Interviewer: The target is a bacterial OmpA-like domain-containing protein.

Target sequence: MDLASLRIQFAFDDYSLSTKAKENLEKLATWMSKNPNEKIQIEGHTCDIGTSEYNLALGERRANSAKKYLEGLGISPARISTISYGEERPAVPNTDENNRSKNRRDEFVKIK

Starting minibinder: GPGPTAEELKRQIELKEKMYERYVDELENNPDLSEEEAKKIKEAIYAYKEDIEIDKEMLKKLQ

Computed backbone of the complex, before any changes:
């Protein structure tokens, strides 16, 4: 399972989970259930609109929304860490709205 | 990409502590919360407390 393919997107200034995001989180939960010793970190990310402090908090809310959904699917919270990078680690340059929408995301990485 | 630096972890712990405190304040001081909303906030408080401890343990390993 390539966890990068399960990244989820968010609308501007939003941390609610779309239908597509929930579908991806269900796939992630299935993988975690089949691999009970795996732990993940959920990275929250934003585009560059807003202050760095505001975006750091928004990124954490995005990561936490995904974590709560996985917990509701039965994944132990001890297996899920969150971190927010705010706007500091963009996937693509924030040059236009098309790119900014790609930065408004959670990423999932395996951790030890 | 690479995992978080010690500086990033310290900043993350501070953020989560602030969010934890805001949830506690919301639970104690918002009279308009439904029972369901209050339950979700209590769950968030517990989850942040656990997550902060995990982050602190990770930080010890980097220091």
């Amino acid at each position: 399972m390539d966890l990068a393919s399960l990244r989820i997107q968010f609308a501007f200034d939003d941390y609610s989970l779309s239908t597509k995001a929930k579908e991806n989180l269900e796939k992630l939960a299935t993988w975690m259930s089949k691999n009970p010793n795996e732990k993940i970190q959920i990275e929250g990310h934003t585009c560059d609109i807003g202050t760095s402090e505001y975006n750091l908090a928004l990124g954490e809310r995005r990561a936490n929304s995904a974590k709560k959904y996985l917990e509701g699917l039965g994944i132990s919270p001890a297996r899920i860490s969150t971190i927010s990078y705010g706007e500091e680690r963009p996937a693509v340059p924030n040059t236009d709205e098309n790119n900014r929408s790609k930065n408004r995301r959670d990423e999932f990485v395996k951790i030890k | 990409g690479p995992g978080p630096t010690a500086e990033e972890l310290k900043r993350q712990i501070e953020l989560k502590e602030k969010m934890y405190e805001r949830y506690v304040d919301e639970l104690e001081n918002n009279p308009d919360l439904s029972e369901e909303e209050a339950k979700k906030i209590k769950e968030a408080i517990y989850a942040y407390k656990e997550d902060i401890e995990i982050d602190k343990e990770m930080l010890k390993k980097l220091q």

Designer: Every structure and binding outcome here is a prediction, with no experimental measurement behind it.

Interviewer: Does the design with G1S, at the binder's N-terminus, and M19F, in helix 1, bind more tightly than the start?

Designer: Yes, it is predicted to bind far more tightly, and it becomes the parent. The start has no reliable placement on the target. Now F19 rests against target A57, E60 and R61, while S1 makes no lasting contact. The ring plausibly anchors helix 1, though neither edit appears alone.

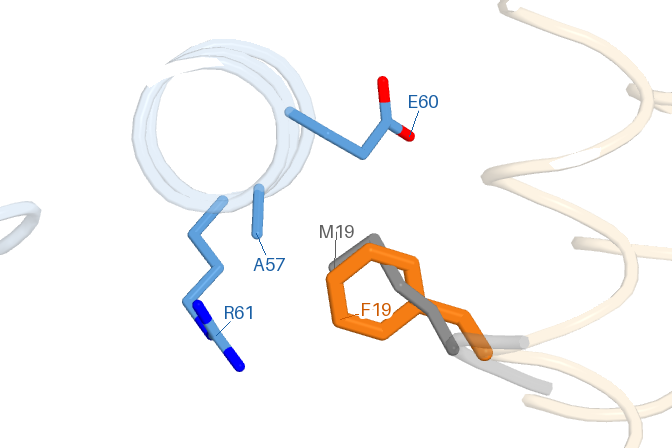
M19F beside target A57, E60 and R61, with the old side chain gray, the new one orange and target residues blue. In every panel, a dashed line is a polar contact in that particular model; the text follows the consensus of the predictions, so the two can differ.

Interviewer: Does E8F in helix 1, with Y48S and D55Y in helix 2, improve binding, or is it a liability?

Designer: It's a large predicted liability, leaving no dependable pose. In the parent, E8 lies against target Y85 and forms a salt bridge with R89, Y48 hydrogen-bonds to target E60, and D55 grazes target S81 and T82. Phenylalanine cannot pair charges, and serine is probably too short to replace Y48.

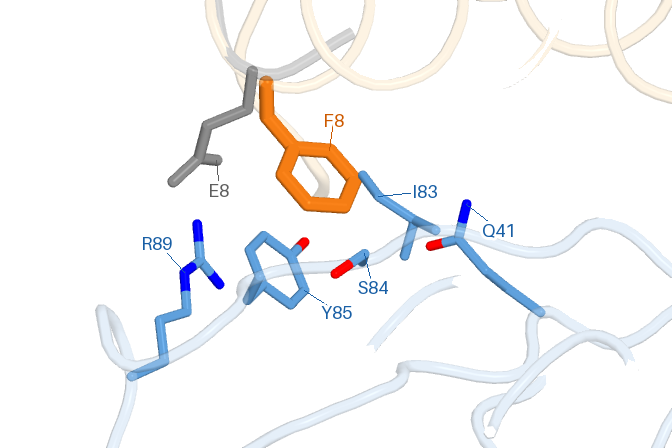
E8F laid onto the parent's pose, near target Y85 and R89.

Interviewer: If we introduce P4S in the N-terminal loop and D51N in helix 2, should we expect improvement?

Designer: No, expect a steep decline, with placement uncertain. P4 sits against target I83, and D51 pairs with target K67. Serine gives up proline's rigid, nonpolar ring, and asparagine gives up the charge. Either could matter.

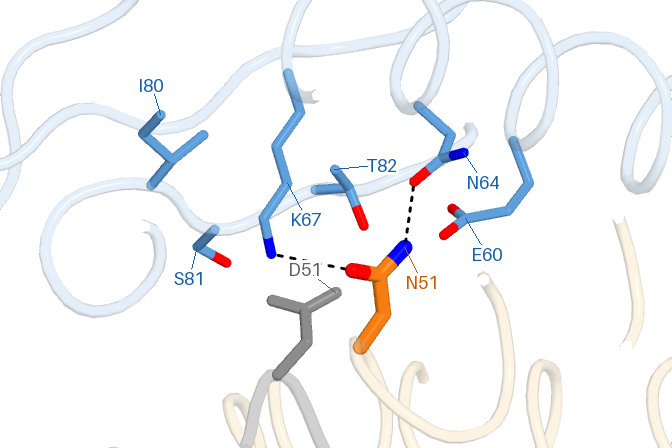
D51N near target K67, S81 and T82.

Interviewer: What affinity change is expected for P4A, L9A in helix 1, and Y48N?

Designer: A large predicted decrease, without a trustworthy pose. The edits shorten the side chains that meet target I83 and E60. L9 has no stable target contact, so any cost there may involve the binder's own fold.

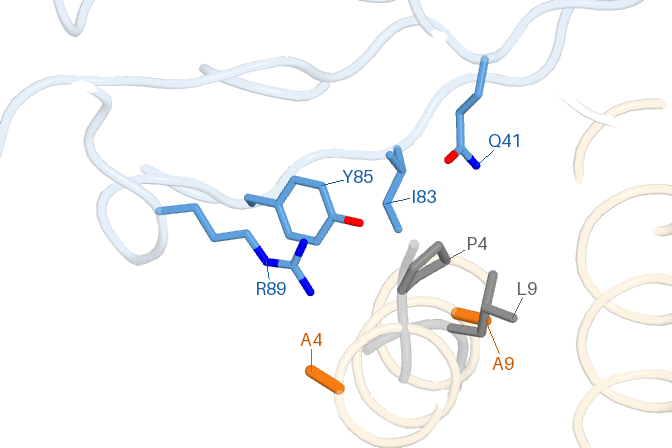
P4A and L9A laid onto the parent's pose, near target I83, Y85 and R89.

Interviewer: What do R11S and F19Y in helix 1, plus Y48W, do to affinity?

Designer: They lower predicted affinity sharply, and the pose becomes unreliable. Serine cannot match R11's reach to target L56 or its salt bridge with target E88. Both aromatic swaps also change the chemistry beside target E60, so the blame is unresolved.

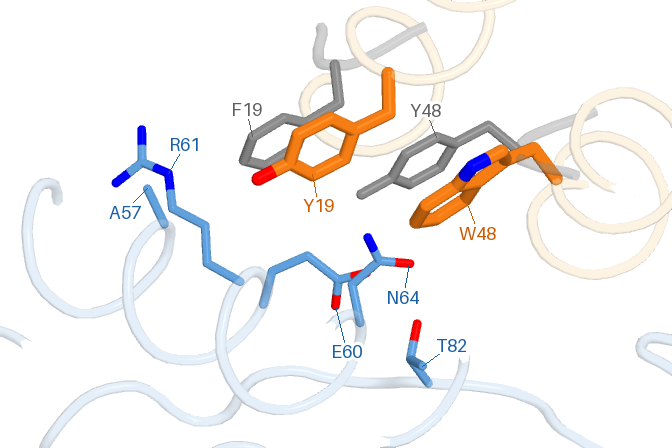
F19Y and Y48W around target E60, R61 and N64.

Interviewer: Does K16L in helix 1, with D51H and M58F in helix 2, bind more tightly?

Designer: No, modelled binding is far weaker, with no settled placement. K16 lies against target E60 and hydrogen-bonds to target T82's side chain and backbone, bonds a leucine side chain cannot make. Histidine removes the acid facing target K67. M58 only skims target Q41 and S81.

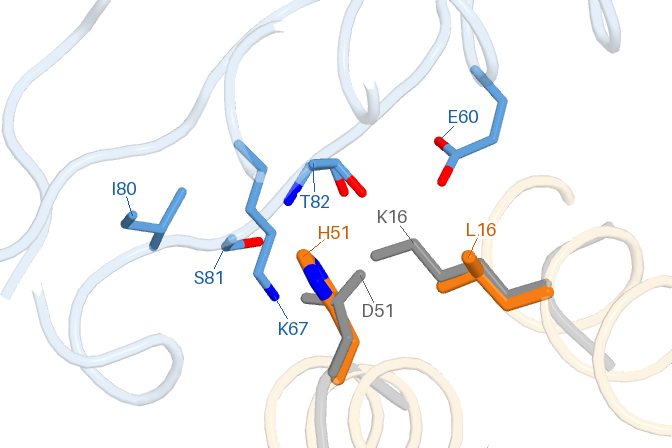
D51H and K16L laid onto the parent's pose, near target E60, K67 and T82.

Interviewer: Is P2A in the N-terminal loop, with D55Q, a help or a liability?

Designer: A large liability in the model. P2's backbone hydrogen bond to target R89 disappears, perhaps because alanine loosens the loop, and Q55 only brushes target T82 and I83. Binder R11 gains a hydrogen bond to target S52, but K16 stops packing against target T82.

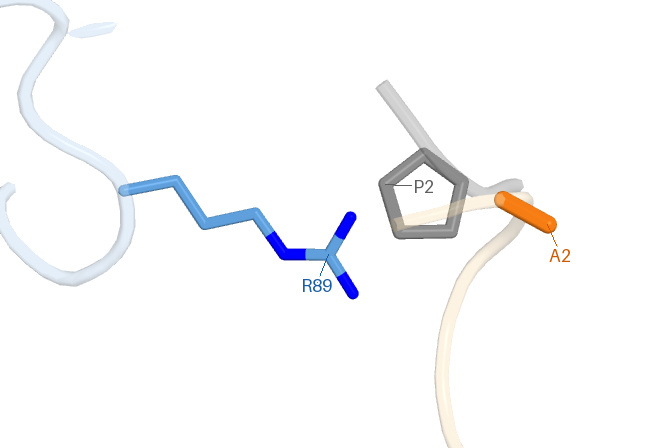
P2A beside target R89.

Interviewer: Should we expect improvement from E8R, with I54V and D55W in helix 2?

Designer: No, expect a large decline and no credible pose. Arginine puts a positive charge where E8 pairs with target R89, which probably repels. I54 only grazes target P77, A78 and S81, and the effects of the helix 2 edits cannot be separated out.

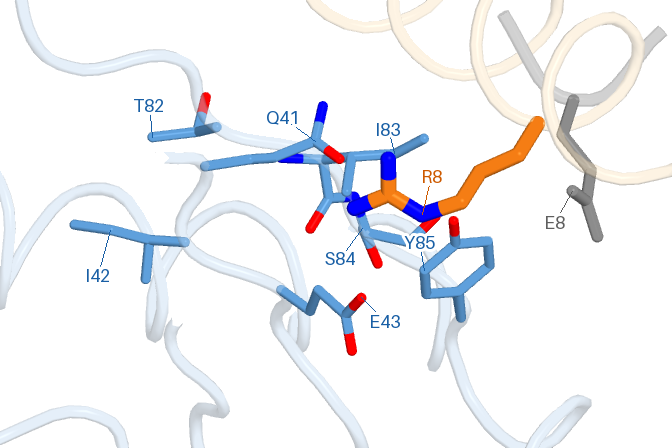
E8R laid onto the parent's pose, near target E43, I83 and Y85.

Interviewer: How should affinity change with R11Y and R22V, both in helix 1?

Designer: It is predicted to fall steeply, with placement uncertain. Valine removes the like-charge pairing of R22 with target R61, which sounds helpful, but tyrosine forfeits the salt bridge to target E88. That loss may outweigh any relief.

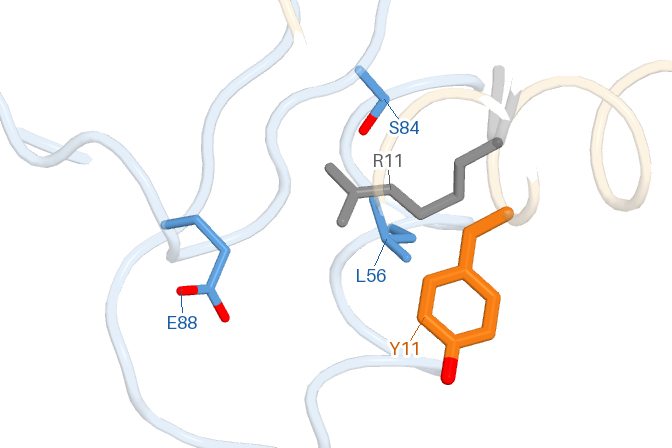
R11Y near target L56, S84 and E88.

Interviewer: What does E8Y, with E50Q and D55H in helix 2, do to affinity?

Designer: It lowers computed affinity greatly, leaving no convincing pose. E50 and D55 touch the target only lightly, E50 at target P77. Losing the acid that pairs with target R89 is therefore a plausible cause.

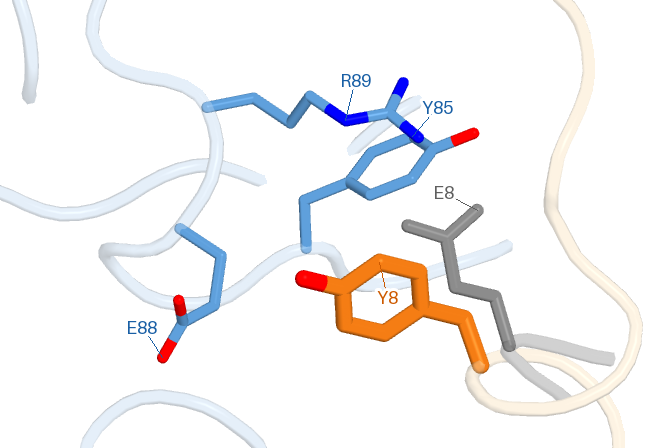
E8Y beside target Y85, E88 and R89.

Interviewer: Does combining E8R, R11Y and L15P in helix 1 give tighter binding?

Designer: No, predicted binding is far weaker, with no reliable placement. The charge partners of target R89 and E88 both go. L15 rests on target A57 and E60, and proline there probably distorts the helix. The parent still carries only G1S and M19F.

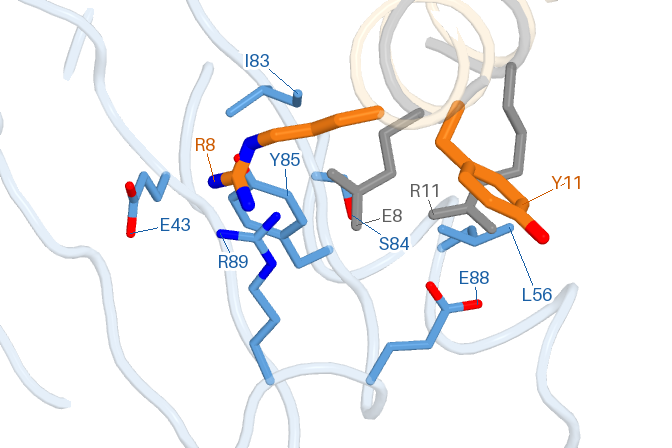
E8R and R11Y laid onto the parent's pose, near target L56, E88 and R89.

Interviewer: Does G3P in the N-terminal loop, with A47Y and D55F in helix 2, help or hurt?

Designer: It improves predicted binding and becomes the parent. Y47 reaches target P77 and A78, where alanine has no steady contact, and F55 settles against target I83, where aspartate only grazes nearby residues. P3 keeps the backbone hydrogen bond to target R89 and may stiffen the loop. Binder S1 gains a hydrogen bond to target E43, and K16 a salt bridge to target E60, though D51 loses target K67. Added nonpolar packing may explain the gain, but earlier designs with rings at 55 fare badly, and no edit is isolated.

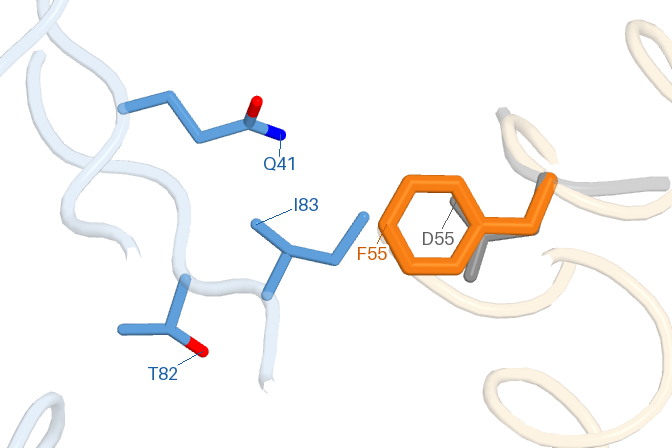
D55F near target Q41, T82 and I83, with the old binder laid onto the new pose.

Interviewer: Should we expect R11M, L15F and F19H, all in helix 1, to improve on that?

Designer: No, expect a large decline. F15 keeps leucine's contacts with target L56, A57 and E60, but M11 and H19 lose steady contact altogether. Methionine cannot form the salt bridge to target E88, and histidine may be too polar to replace phenylalanine. Binder K18 also loses its salt bridge to target E53.

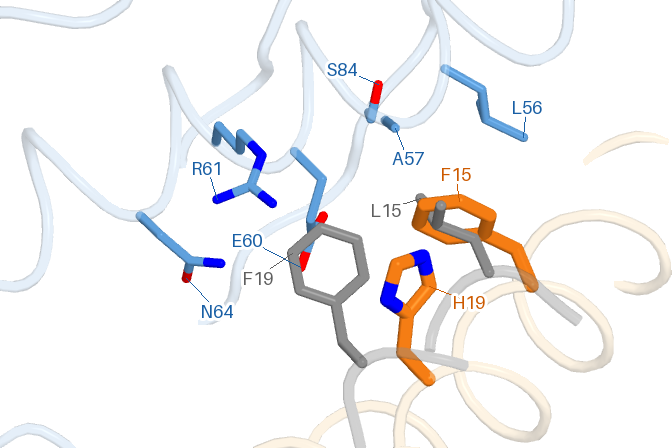
L15F and F19H near target L56, A57, E60 and R61.

Interviewer: What affinity change is expected for E8M and R22K?

Designer: A predicted decrease. M8 lies against target Y85 and R89 but forms no salt bridge, suggesting that packing alone is a poor substitute. K22 keeps a positive charge near target R61, and binder F19 slips off target A57.

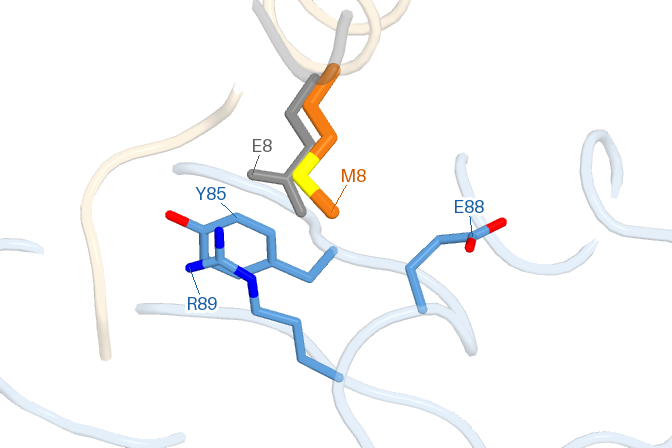
E8M beside target Y85, E88 and R89.

Interviewer: What does P3N, with E43Q in helix 2, do to affinity?

Designer: It lowers modelled affinity sharply. N3 retains the backbone bond to target R89, and Q43 removes a like-charge pairing with target E71, although binder E8 now sits close to target E88. These contacts don't explain so large a drop.

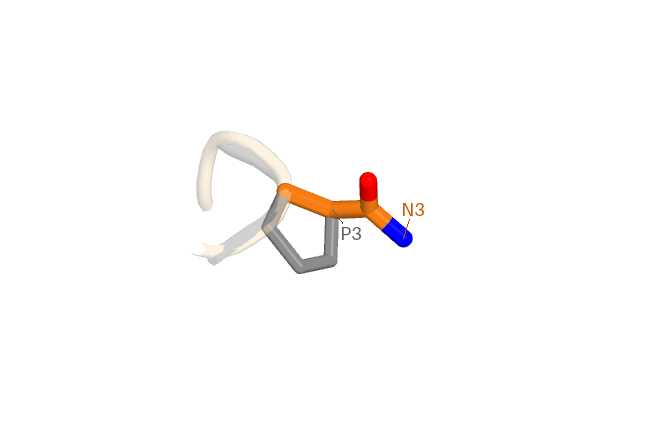
P3N, with no target residue close enough to be drawn.

Interviewer: Does the design with K40E and D51E, both in helix 2, bind more tightly?

Designer: Yes, it is predicted to, and it becomes the parent. K40 has no lasting target contact, whereas E40 forms a salt bridge with target K68. D51 only brushes target S81 and T82, while the longer E51 hydrogen-bonds to S81 and the backbone of T82. Charge matching and extra reach may both contribute.

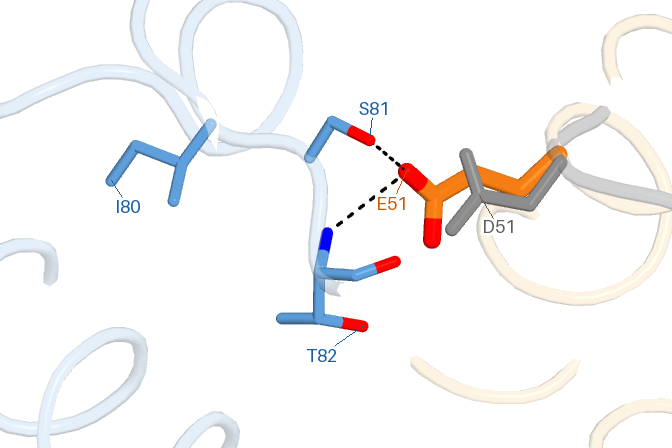
D51E beside target I80, S81 and T82.

Interviewer: Is F19Y with Y47D an improvement or a liability?

Designer: A large predicted liability. Y19 keeps only target E60, losing A57 and R61, so the added hydroxyl may fit poorly. D47 trades packing on target P77 and A78 for likely repulsion from target E71. Binder E40 also loses its salt bridge.

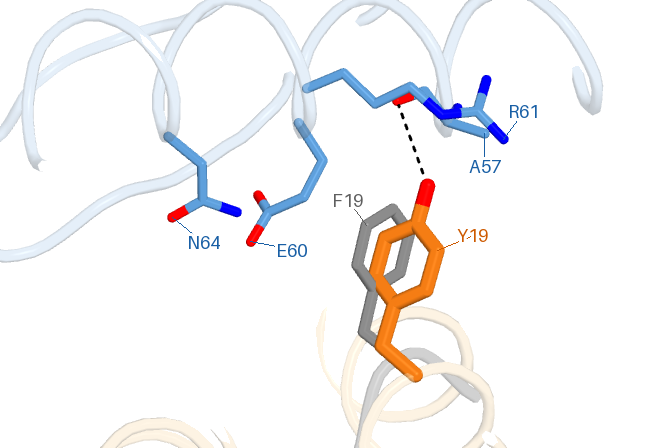
F19Y near target A57, E60, R61 and N64.

Interviewer: If we introduce E8V and Q12S in helix 1, should we expect improvement?

Designer: No, expect a decline. V8 still meets target Y85 but cannot pair with R89. Q12 hydrogen-bonds to target E60 and the backbone of S84 while resting on I83. Serine, apparently too short, only skims I83 and S84.

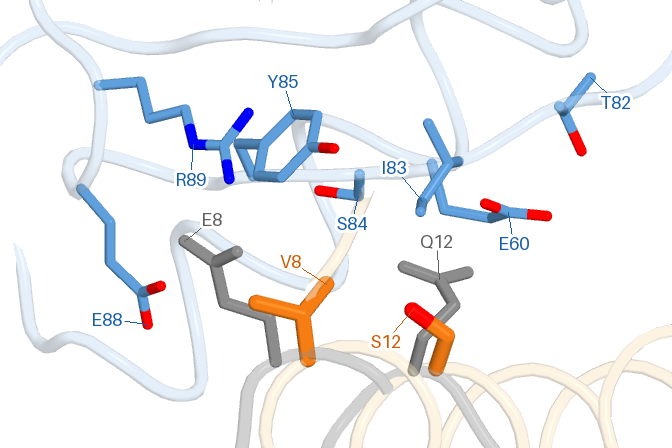
Q12S and E8V near target E60, S84, Y85 and R89.

Interviewer: What is the expected affinity change for Q12S with Y47I?

Designer: A predicted decrease. S12 packs against target I83 but again lacks both hydrogen bonds. I47 keeps target P77 and loses A78, covering less than the tyrosine ring. Both designs containing Q12S decline, though each carries a second edit.

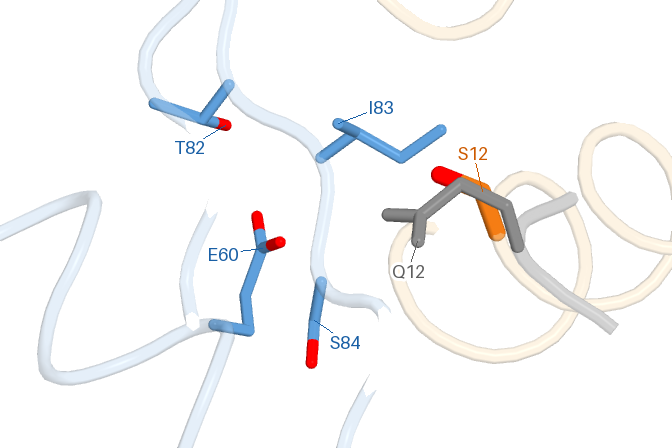
Q12S near target E60, T82, I83 and S84.

Interviewer: Which design comes out best?

Designer: The one carrying G1S, G3P, M19F, K40E, A47Y, D51E and D55F. It has a confidently modelled interface and is predicted to bind far better than the start.

Final sequence: SPPPTAEELKRQIELKEKFYERYVDELENNPDLSEEEAKEIKEAIYYYKEEIEIFKEMLKKLQ

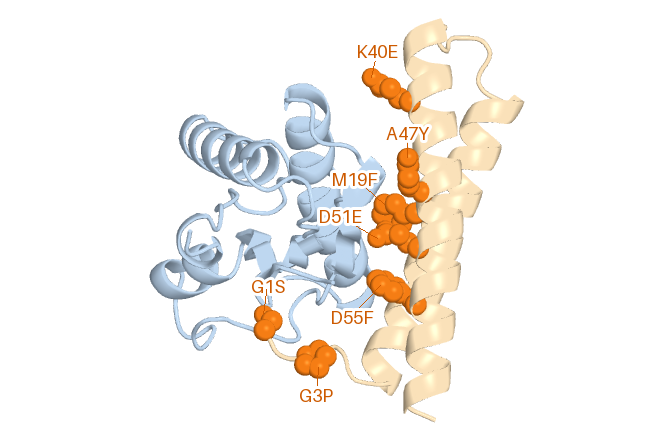
The final complex, with the target pale blue, the binder pale orange and side chains that differ from the start as orange spheres.

Interviewer: What does this target want from a binder?

Designer: The predictions favor nonpolar packing framed by matched charges and hydrogen bonds, though edits always come in groups, so individual preferences are inferences. Binder L15 and F19 cover the target helix around A57 and E60, Y47 covers target P77 and A78, and P4 and F55 meet target I83. A proline-rich N-terminal loop offers backbone hydrogen bonds to target R89.

The favored polar side chains are long: binder Q12, K16, Y48 and E51 reach target E60 and the strand from S81 to S84. Acids at binder 8 and 40 pair with target R89 and K68, and a base at 18 with target E53. Arginine is favored at binder 11, near target L56 and E88, although its salt bridge is absent from the final model.

The predictions argue against removing the charges at binder 8 or 11, shortening 12 or 48, more polar rings at 19, an acid at 47, replacing the loop prolines, or putting proline within helix 1.